# A minibinder against a bacterial VapC toxin

The binder covered a broad surface of a VapC family toxin from a bacterial type II toxin-antitoxin system, spanning several helices, the adjoining strands and their loops. The 94-residue minibinder met this surface with two helices and an extended C-terminal segment containing a short strand. All structures and binding effects described here were computed rather than measured.

Target sequence: MVEFLRDSADTAKALKTIKPENLAISAVTRMELLVGAWNNAEIRKIEKSLDAIQEIAISEDISAKAIDLIRKYAKSHGLKIPDAIIAATAMDQSVELFTYNVRDFKFIKGLNLYSV

Starting binder sequence: MTFEEGIRLLERLNRVLREMSRRLRPGMSRRERRRFEREMEEIARRVRRVIGSPELSPEEREELRNYLKVLELIAELMPYMPGRDLIFNRRRDN

A model of the two together, with the target as the first chain:
């Protein structure tokens, strides 16, 4: 594996510039975390972990961008609705998206990916 | 203990998280999940020892702390959203 193509080399440098107070999640991400919880005690645990994390609501503009992404990429690349909303959120807010599933997003033009 | 050692440990922790993310998608056994958790905890302990080193500058120490905090958050949330470990970075310049 070429050094520049390894997951770790540029990922470590980029991750060290992140400040925890600058992290955010989409409303979709919060909903998926809560659906994944087995009981109310786990919901409280998840919400405590998210105390320092900003949530980005699904605005009218984000909804419109998500629809456009589905029109462009659902048939060509299999883009799913939750991923379209997540990508639209990152694009609307001009923020980097962190994901271990880069292939699910890498085809979206204009999306800023931060590969971990 | 040096800053580079801390970075290498955090890169290793990131690789463990990436592997866990792949394995959680088809349903990870409790035994496999505990194995990942133990490995991540061991690496995190080693990072904290580096963070405690008097050889680090304040800036180096803060960078390692921030990196570790982000990875630990991802690790804590990952079991509740297998395959969807998505977090945004809101920089002022972005």
């Amino acid at each position: 594996m070429v050094e520049f193509l390894r997951d770790s080399a540029d990922t470590a440098k980029a991750l060290k510039t992140i400040k925890p107070e600058n992290l955010a999640i989409s409303a979709v991400t919060r909903m998926e975390l809560l659906v994944g919880a087995w009981n109310n005690a786990e919901i409280r645990k998840i919400e405590k972990s998210l105390d320092a994390i900003q949530e980005i609501a699904i605005s009218e503009d984000i909804s419109a961008k998500a629809i456009d992404l589905i029109r462009k990429y659902a048939k060509s690349h299999g883009l799913k609705i939750p991923d379209a909303i997540i990508a639209a959120t990152a694009m609307d807010q001009s923020v980097e998206l962190f994901t271990y599933n880069v292939r699910d997003f890498k085809f979206i033009k204009g999306l800023n990916l931060y590969s971990v | 203990m040096t800053f580079e050692e801390g970075i290498r440990l955090l890169e290793r922790l990131n690789r463990v998280l990436r592997e866990m993310s792949r394995r959680l998608r088809p349903g990870m056994s409790r035994r496999e999940r505990r194995r990942f958790e133990r490995e991540m905890e061991e690496i995190a302990r080693r990072v904290r020892r580096v963070i405690g080193s008097p050889e680090l500058s304040p800036e180096e120490r803060e960078e390692l702390r921030n990196y570790l905090k982000v990875l630990e958050l991802i690790a804590e949330l990952m079991p509740y959203m297998p395959g969807r470990d998505l977090i945004f970075n809101r920089r002022r310049d972005n």

Each trial made substitutions in the parent sequence, meaning the best design up to that point. Substitutions always refer to the binder.

## The helices and the C-terminal tail

Trial 1 made S21D in the first helix, where serine lay against target Y100. With S21D in place, predicted binding was about the same as for the parent sequence. Aspartate kept the contact, suggesting room for a small charged group.

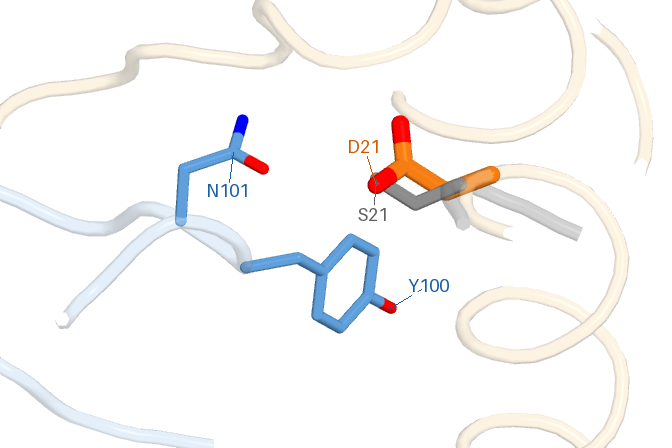
S21D near target Y100 and N101, with the old side chain in gray, the new one in orange and target residues in blue. The close-ups each come from a single predicted structure, whose polar contacts are dashed; the description keeps to bonds found in a majority of the models.

Trial 2 combined E11N in the first helix with V70I in the third, where the old residues touched target A12 and I18, respectively. The modelled interaction was undisturbed. N11 made no lasting contact, and the slightly larger I70 still met only target I18.

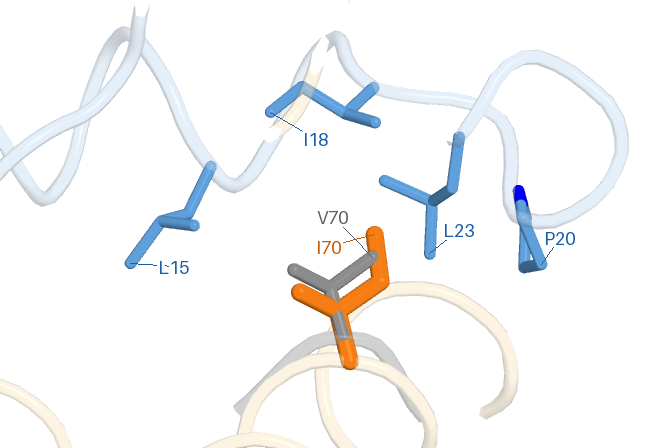
V70I with target L15, I18, P20 and L23.

Trial 3 made R91H in the tail, where arginine formed a salt bridge with target E96. With R91H introduced, predicted affinity held steady. Histidine hydrogen-bonded to the same glutamate and touched target T17, perhaps compensating for the lost charge.

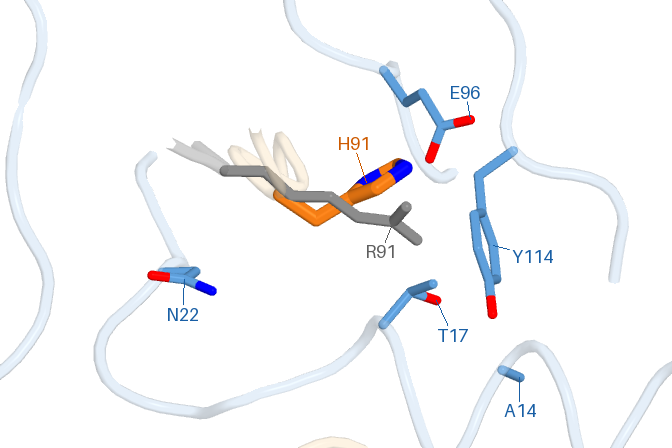
R91H with target T17, N22 and E96.

## The strand and surrounding positions

Trial 4 paired E76L with F88I. In the third helix, E76 hydrogen-bonded to target S49. On the strand, F88 made a backbone hydrogen bond to target A24 and filled a largely hydrophobic pocket lined by target A24, I25, S26, I56, I86, T89, A90, V95 and L97. Once both were introduced, the design became a weaker predicted binder. Both hydrogen bonds disappeared, and I88 only grazed the pocket's edge. The emptied pocket was the likelier cause, although neither substitution was tested alone.

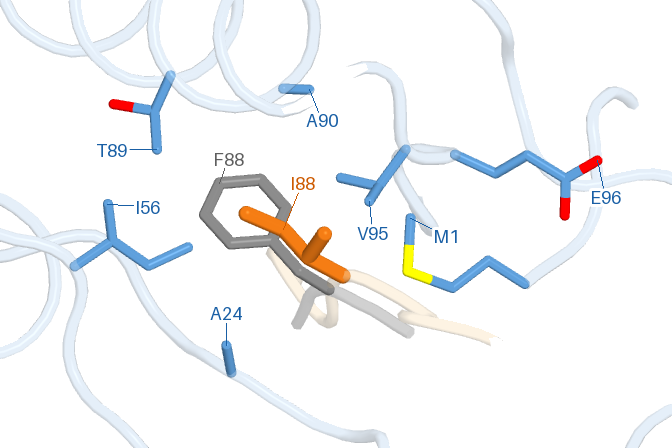
F88I with target A24, I56, T89, A90 and V95.

Trial 5 combined N66F, at a third-helix residue touching target P20, with F88L at the pocket residue. Together they made the binder stick less tightly in the model. F66 reached target I18 and L23, but L88 left the pocket and touched only target L23. This again suggested that an aliphatic side chain could not replace the ring.

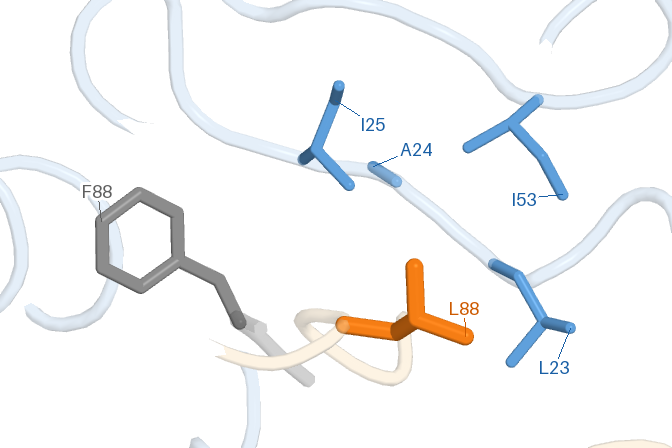
F88L with target L23, A24 and I25, the old binder overlaid on the new pose.

Trial 6 made R91E, reversing the charge that paired with target E96. Swapping in glutamate left an equally good predicted binder. E91 had no persistent contact, so the salt bridge appeared dispensable.

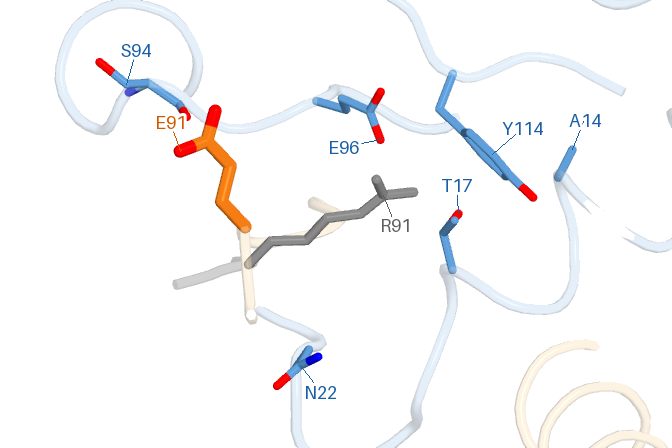
R91E with target T17, N22 and E96.

Trial 7 made R84Q in the loop before the strand, where arginine formed salt bridges with target E32 and D83. With R84Q in place, computed binding matched that of the parent sequence. Glutamine merely brushed those residues, suggesting that these charge pairs added little, perhaps because water competed for them.

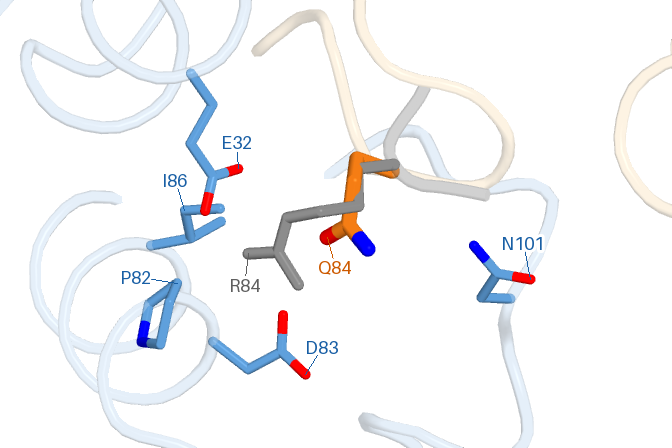
R84Q with target E32, D83 and N101.

Trial 8 combined R15Q in the first helix with R33K in the second, where the arginines grazed target S8 and W38, respectively. The predicted interaction was unaffected. Neither new residue held a contact, as expected of peripheral positions.

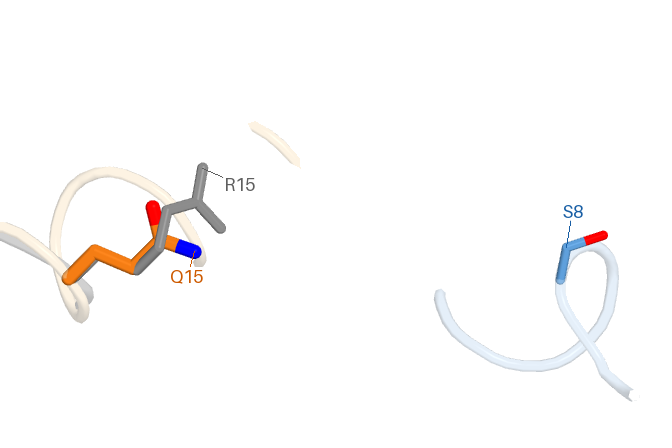
R15Q with target S8.

Trial 9 paired D85G, at a loop residue touching target Y100, with F88Y in the pocket. With both introduced, modelled affinity held steady. G85 made only glancing contacts, while Y88 filled the pocket and hydrogen-bonded to the backbone of target I86. Keeping a six-membered ring probably preserved the fit. None of the substitutions so far was carried forward.

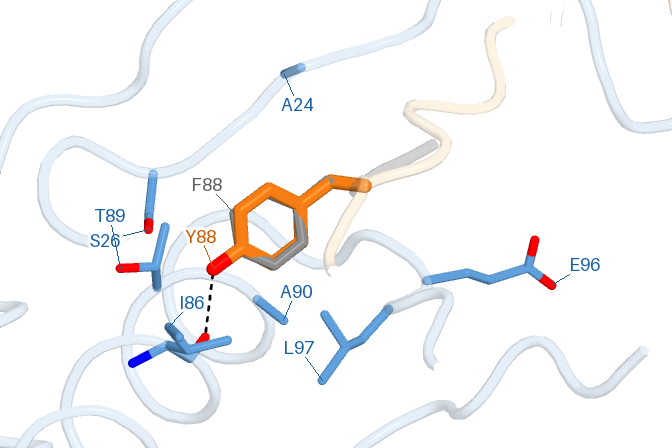
F88Y with target A24, S26, I86, T89 and L97.

## The helical face

Trial 10 combined E11R and V70L, at the residues touching target A12 and I18. Once these were introduced, the design became a tighter predicted binder and the new parent sequence. L70 reached target L23 as well as I18, binder N66 hydrogen-bonded to the target I18 backbone, and binder Y67 met target V116. R11 lay loosely near target D7. Better hydrophobic packing was a plausible cause, but a contribution from the charge reversal could not be excluded.

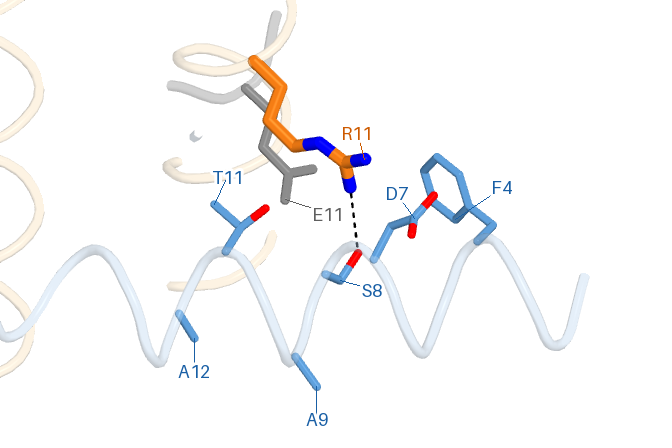
E11R with target F4, D7, S8 and T11.

Trial 11 made Y80R and N94T. Y80, in the third helix, lay against target L33, G36, A37, E42 and I46, whereas the terminal N94 had no stable contact. The pair made the binder stick less tightly in the prediction and was dropped. R80 gained a salt bridge to target E42 but otherwise touched only target I46, and T94 remained free. The charge pair probably could not repay the loss of broad aromatic packing.

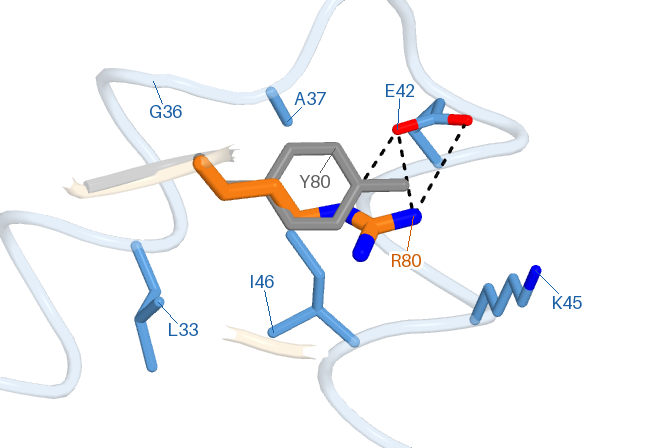
Y80R with target L33, A37, E42 and I46.

Trial 12 combined N66L and L71Y in the third helix. N66 touched target I18 and P20 and bonded to the former's backbone, while L71 grazed target Y100. Swapping in the pair left a weaker predicted binder, which was not kept. The pose shifted, L66 touched target I18 and K19 without a hydrogen bond, and Y71 remained marginal. Binder L70 lost its contacts with target I18 and L23, which may explain the decline.

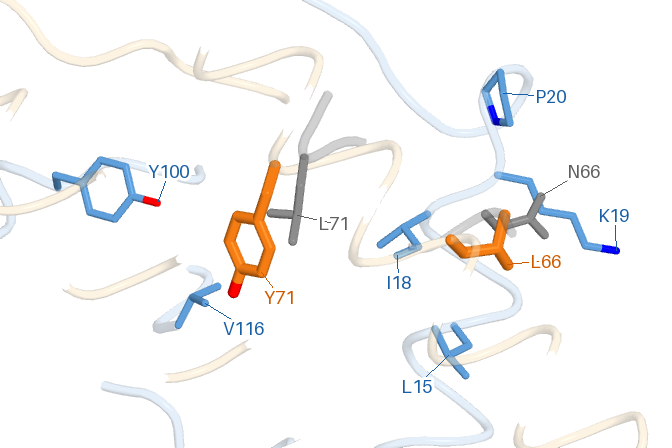
N66L and L71Y with target I18, K19, P20 and Y100.

## The strand and the pocket

Trial 13 made N89F, where asparagine touched target Y114 and made a backbone hydrogen bond with target E96. With N89F in place, predicted binding was stronger, and this design became the parent sequence. The strand slid by one residue: F89 took over the pocket, F88 touched target I25 and paired with the target F98 backbone, and binder I87 met target I86. Because the pocket held phenylalanine both before and after, the gain probably came from the new arrangement of its neighbors.

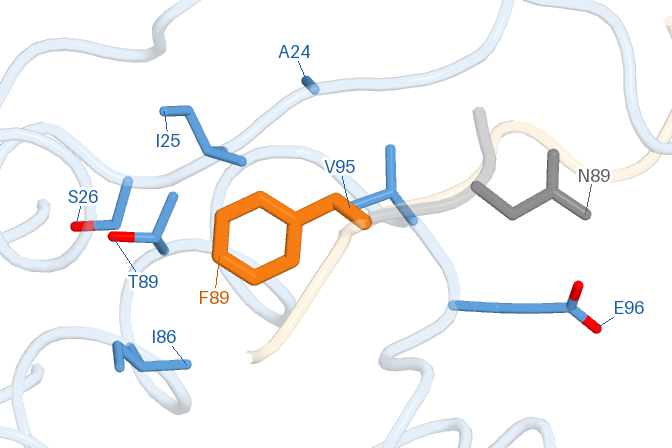
N89F with target A24, I25, S26, I86, T89 and V95.

Trial 14 made F89R at the new pocket residue. Due to F89R, the modelled interaction was severely undermined, and the substitution was rejected. The pose shifted again, leaving R89 at the pocket's edge near target N22, A24, Q54 and V95, and binder F88 lost its backbone pairing with target F98. A charged side chain appeared unable to anchor the strand in this nonpolar site.

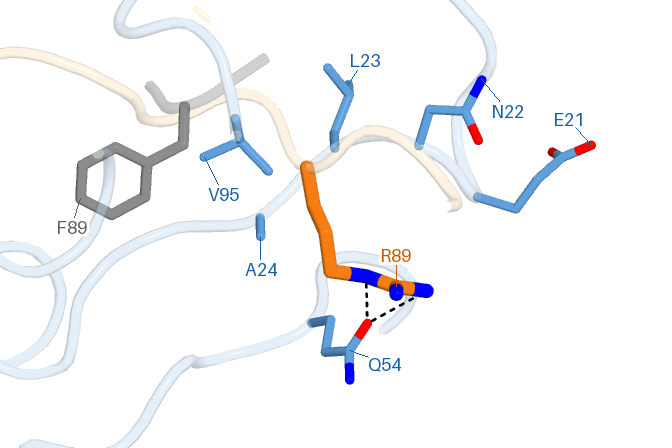
F89R with target N22, A24, Q54 and V95, the old binder overlaid on the new pose.

## Contacts across the helices, loops and strand

Trial 15 made R18M in the first helix, where arginine touched target Y100 and hydrogen-bonded to the target V116 backbone. With R18M introduced, predicted affinity held steady, and the parent sequence stayed. Methionine kept only the tyrosine contact, suggesting that the hydrogen bond mattered little.

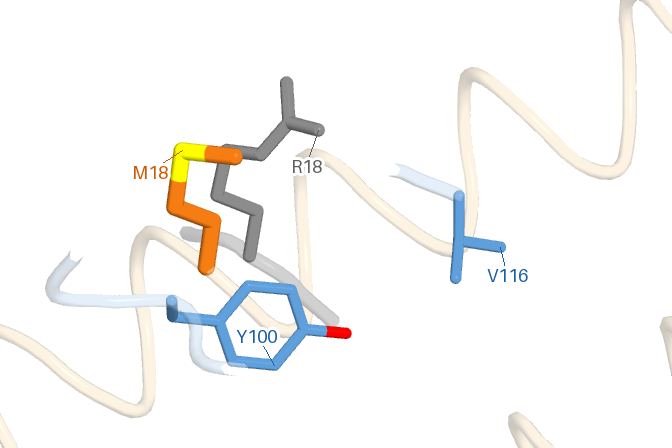
R18M with target Y100 and V116.

Trial 16 combined R84K and R91I. R84 formed salt bridges with target E32 and D83, and R91 now paired with the target N22 backbone. The result was neither a tighter nor a weaker predicted binder and was not retained. K84 kept the bridge to target E32, while I91 preserved the backbone bond and added contacts with target A24, Q54 and V95. Both positions again appeared tolerant.

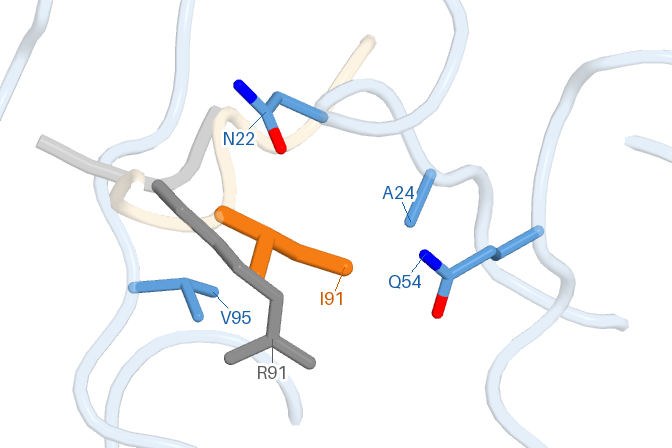
R91I with target N22, A24, Q54 and V95.

Trial 17 made F88Y, beside target I25 and F98, and F89W, in the pocket. Together they made the binder stick far less tightly in the model and were discarded. Y88 kept its contacts, and W89 still occupied the pocket, though without touching target I56. The contacts did not explain so large a loss. Tryptophan may have been too bulky, but tyrosine had not been tested in this shifted position alone.

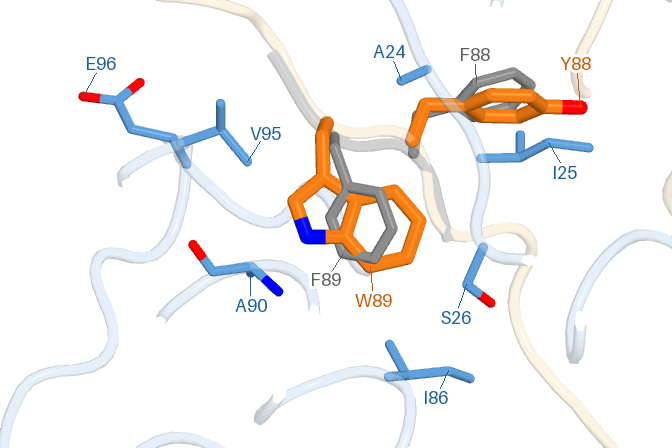
F88Y and F89W with target A24, I25, I86, A90 and V95.

Trial 18 paired R11Y with D85L. R11 brushed target S8 and T11, and D85 now hydrogen-bonded to target T99 and N101. Swapping in both left a weaker predicted binder, so neither was kept. Y11 hydrogen-bonded to target T11, but L85 lost the polar bonds, the pose shifted, and binder I87 parted from target I86 and L97. Disruption of the loop was a plausible cause.

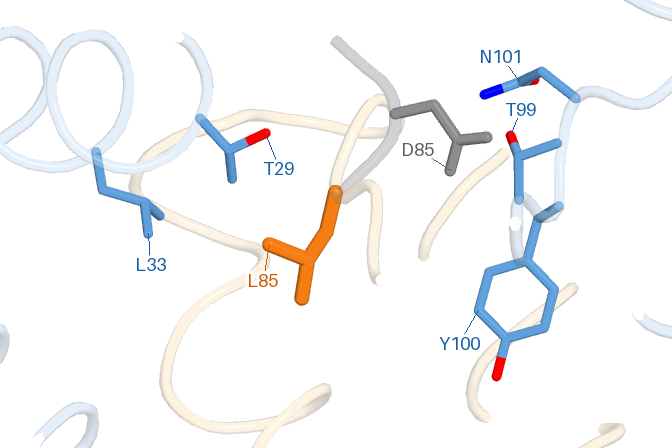
D85L with target T29, L33, T99 and N101.

Trial 19 combined L17V, at a first-helix residue touching target Y100, with L70F, where leucine touched target I18. With both in place, predicted binding was stronger than for the parent sequence, and both were kept. V17 retained its contact, while F70 spanned target I18, L23, F98 and V116. The larger ring probably filled this hydrophobic patch better, although its effect was not separated from that of L17V.

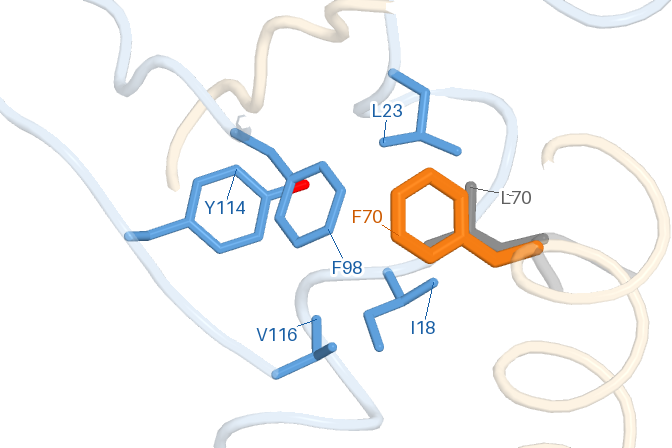
L70F with target I18, L23, F98 and V116.

## The resulting interface

The trial 19 design was the best overall, carrying E11R, L17V, V70F and N89F relative to the start. Its predicted binding was far better than that of the starting design, and its interface was modelled with confidence.

Final binder sequence: MTFEEGIRLLRRLNRVVREMSRRLRPGMSRRERRRFEREMEEIARRVRRVIGSPELSPEEREELRNYLKFLELIAELMPYMPGRDLIFFRRRDN

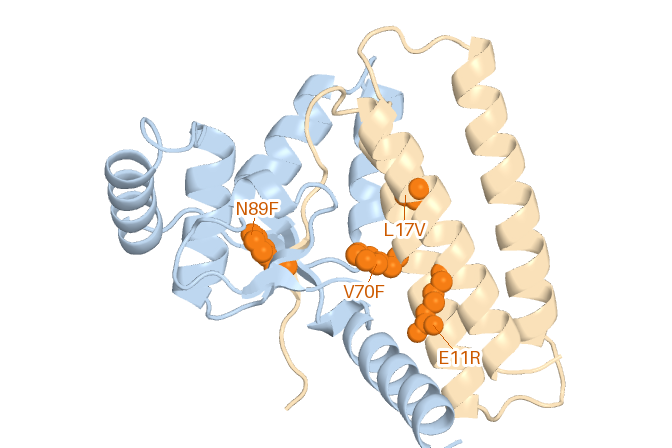
The final complex, with the target in pale blue, the binder in pale orange and side chains that differ from the start as orange spheres.

The predictions favored, above all, a phenylalanine in the pocket bounded by target A24, I56, I86 and L97. It served best at binder position 89, with I87 and F88 alongside and the strand's backbone bonded to target A24 and F98. Tyrosine was tolerated in the pocket in the original alignment, whereas designs with isoleucine, leucine, arginine or tryptophan at the pocket position fared worse.

On the helical face, the models favored a large hydrophobic residue at binder position 70, against target I18, L23 and F98, and an aromatic ring at position 80, against target L33 and I46. With less certainty, they favored keeping polar residues at binder positions 66 and 85. Binder positions 18, 21, 84 and 91 tolerated changes of charge with little predicted effect. The main thing to avoid was giving up close hydrophobic packing, even in exchange for a salt bridge.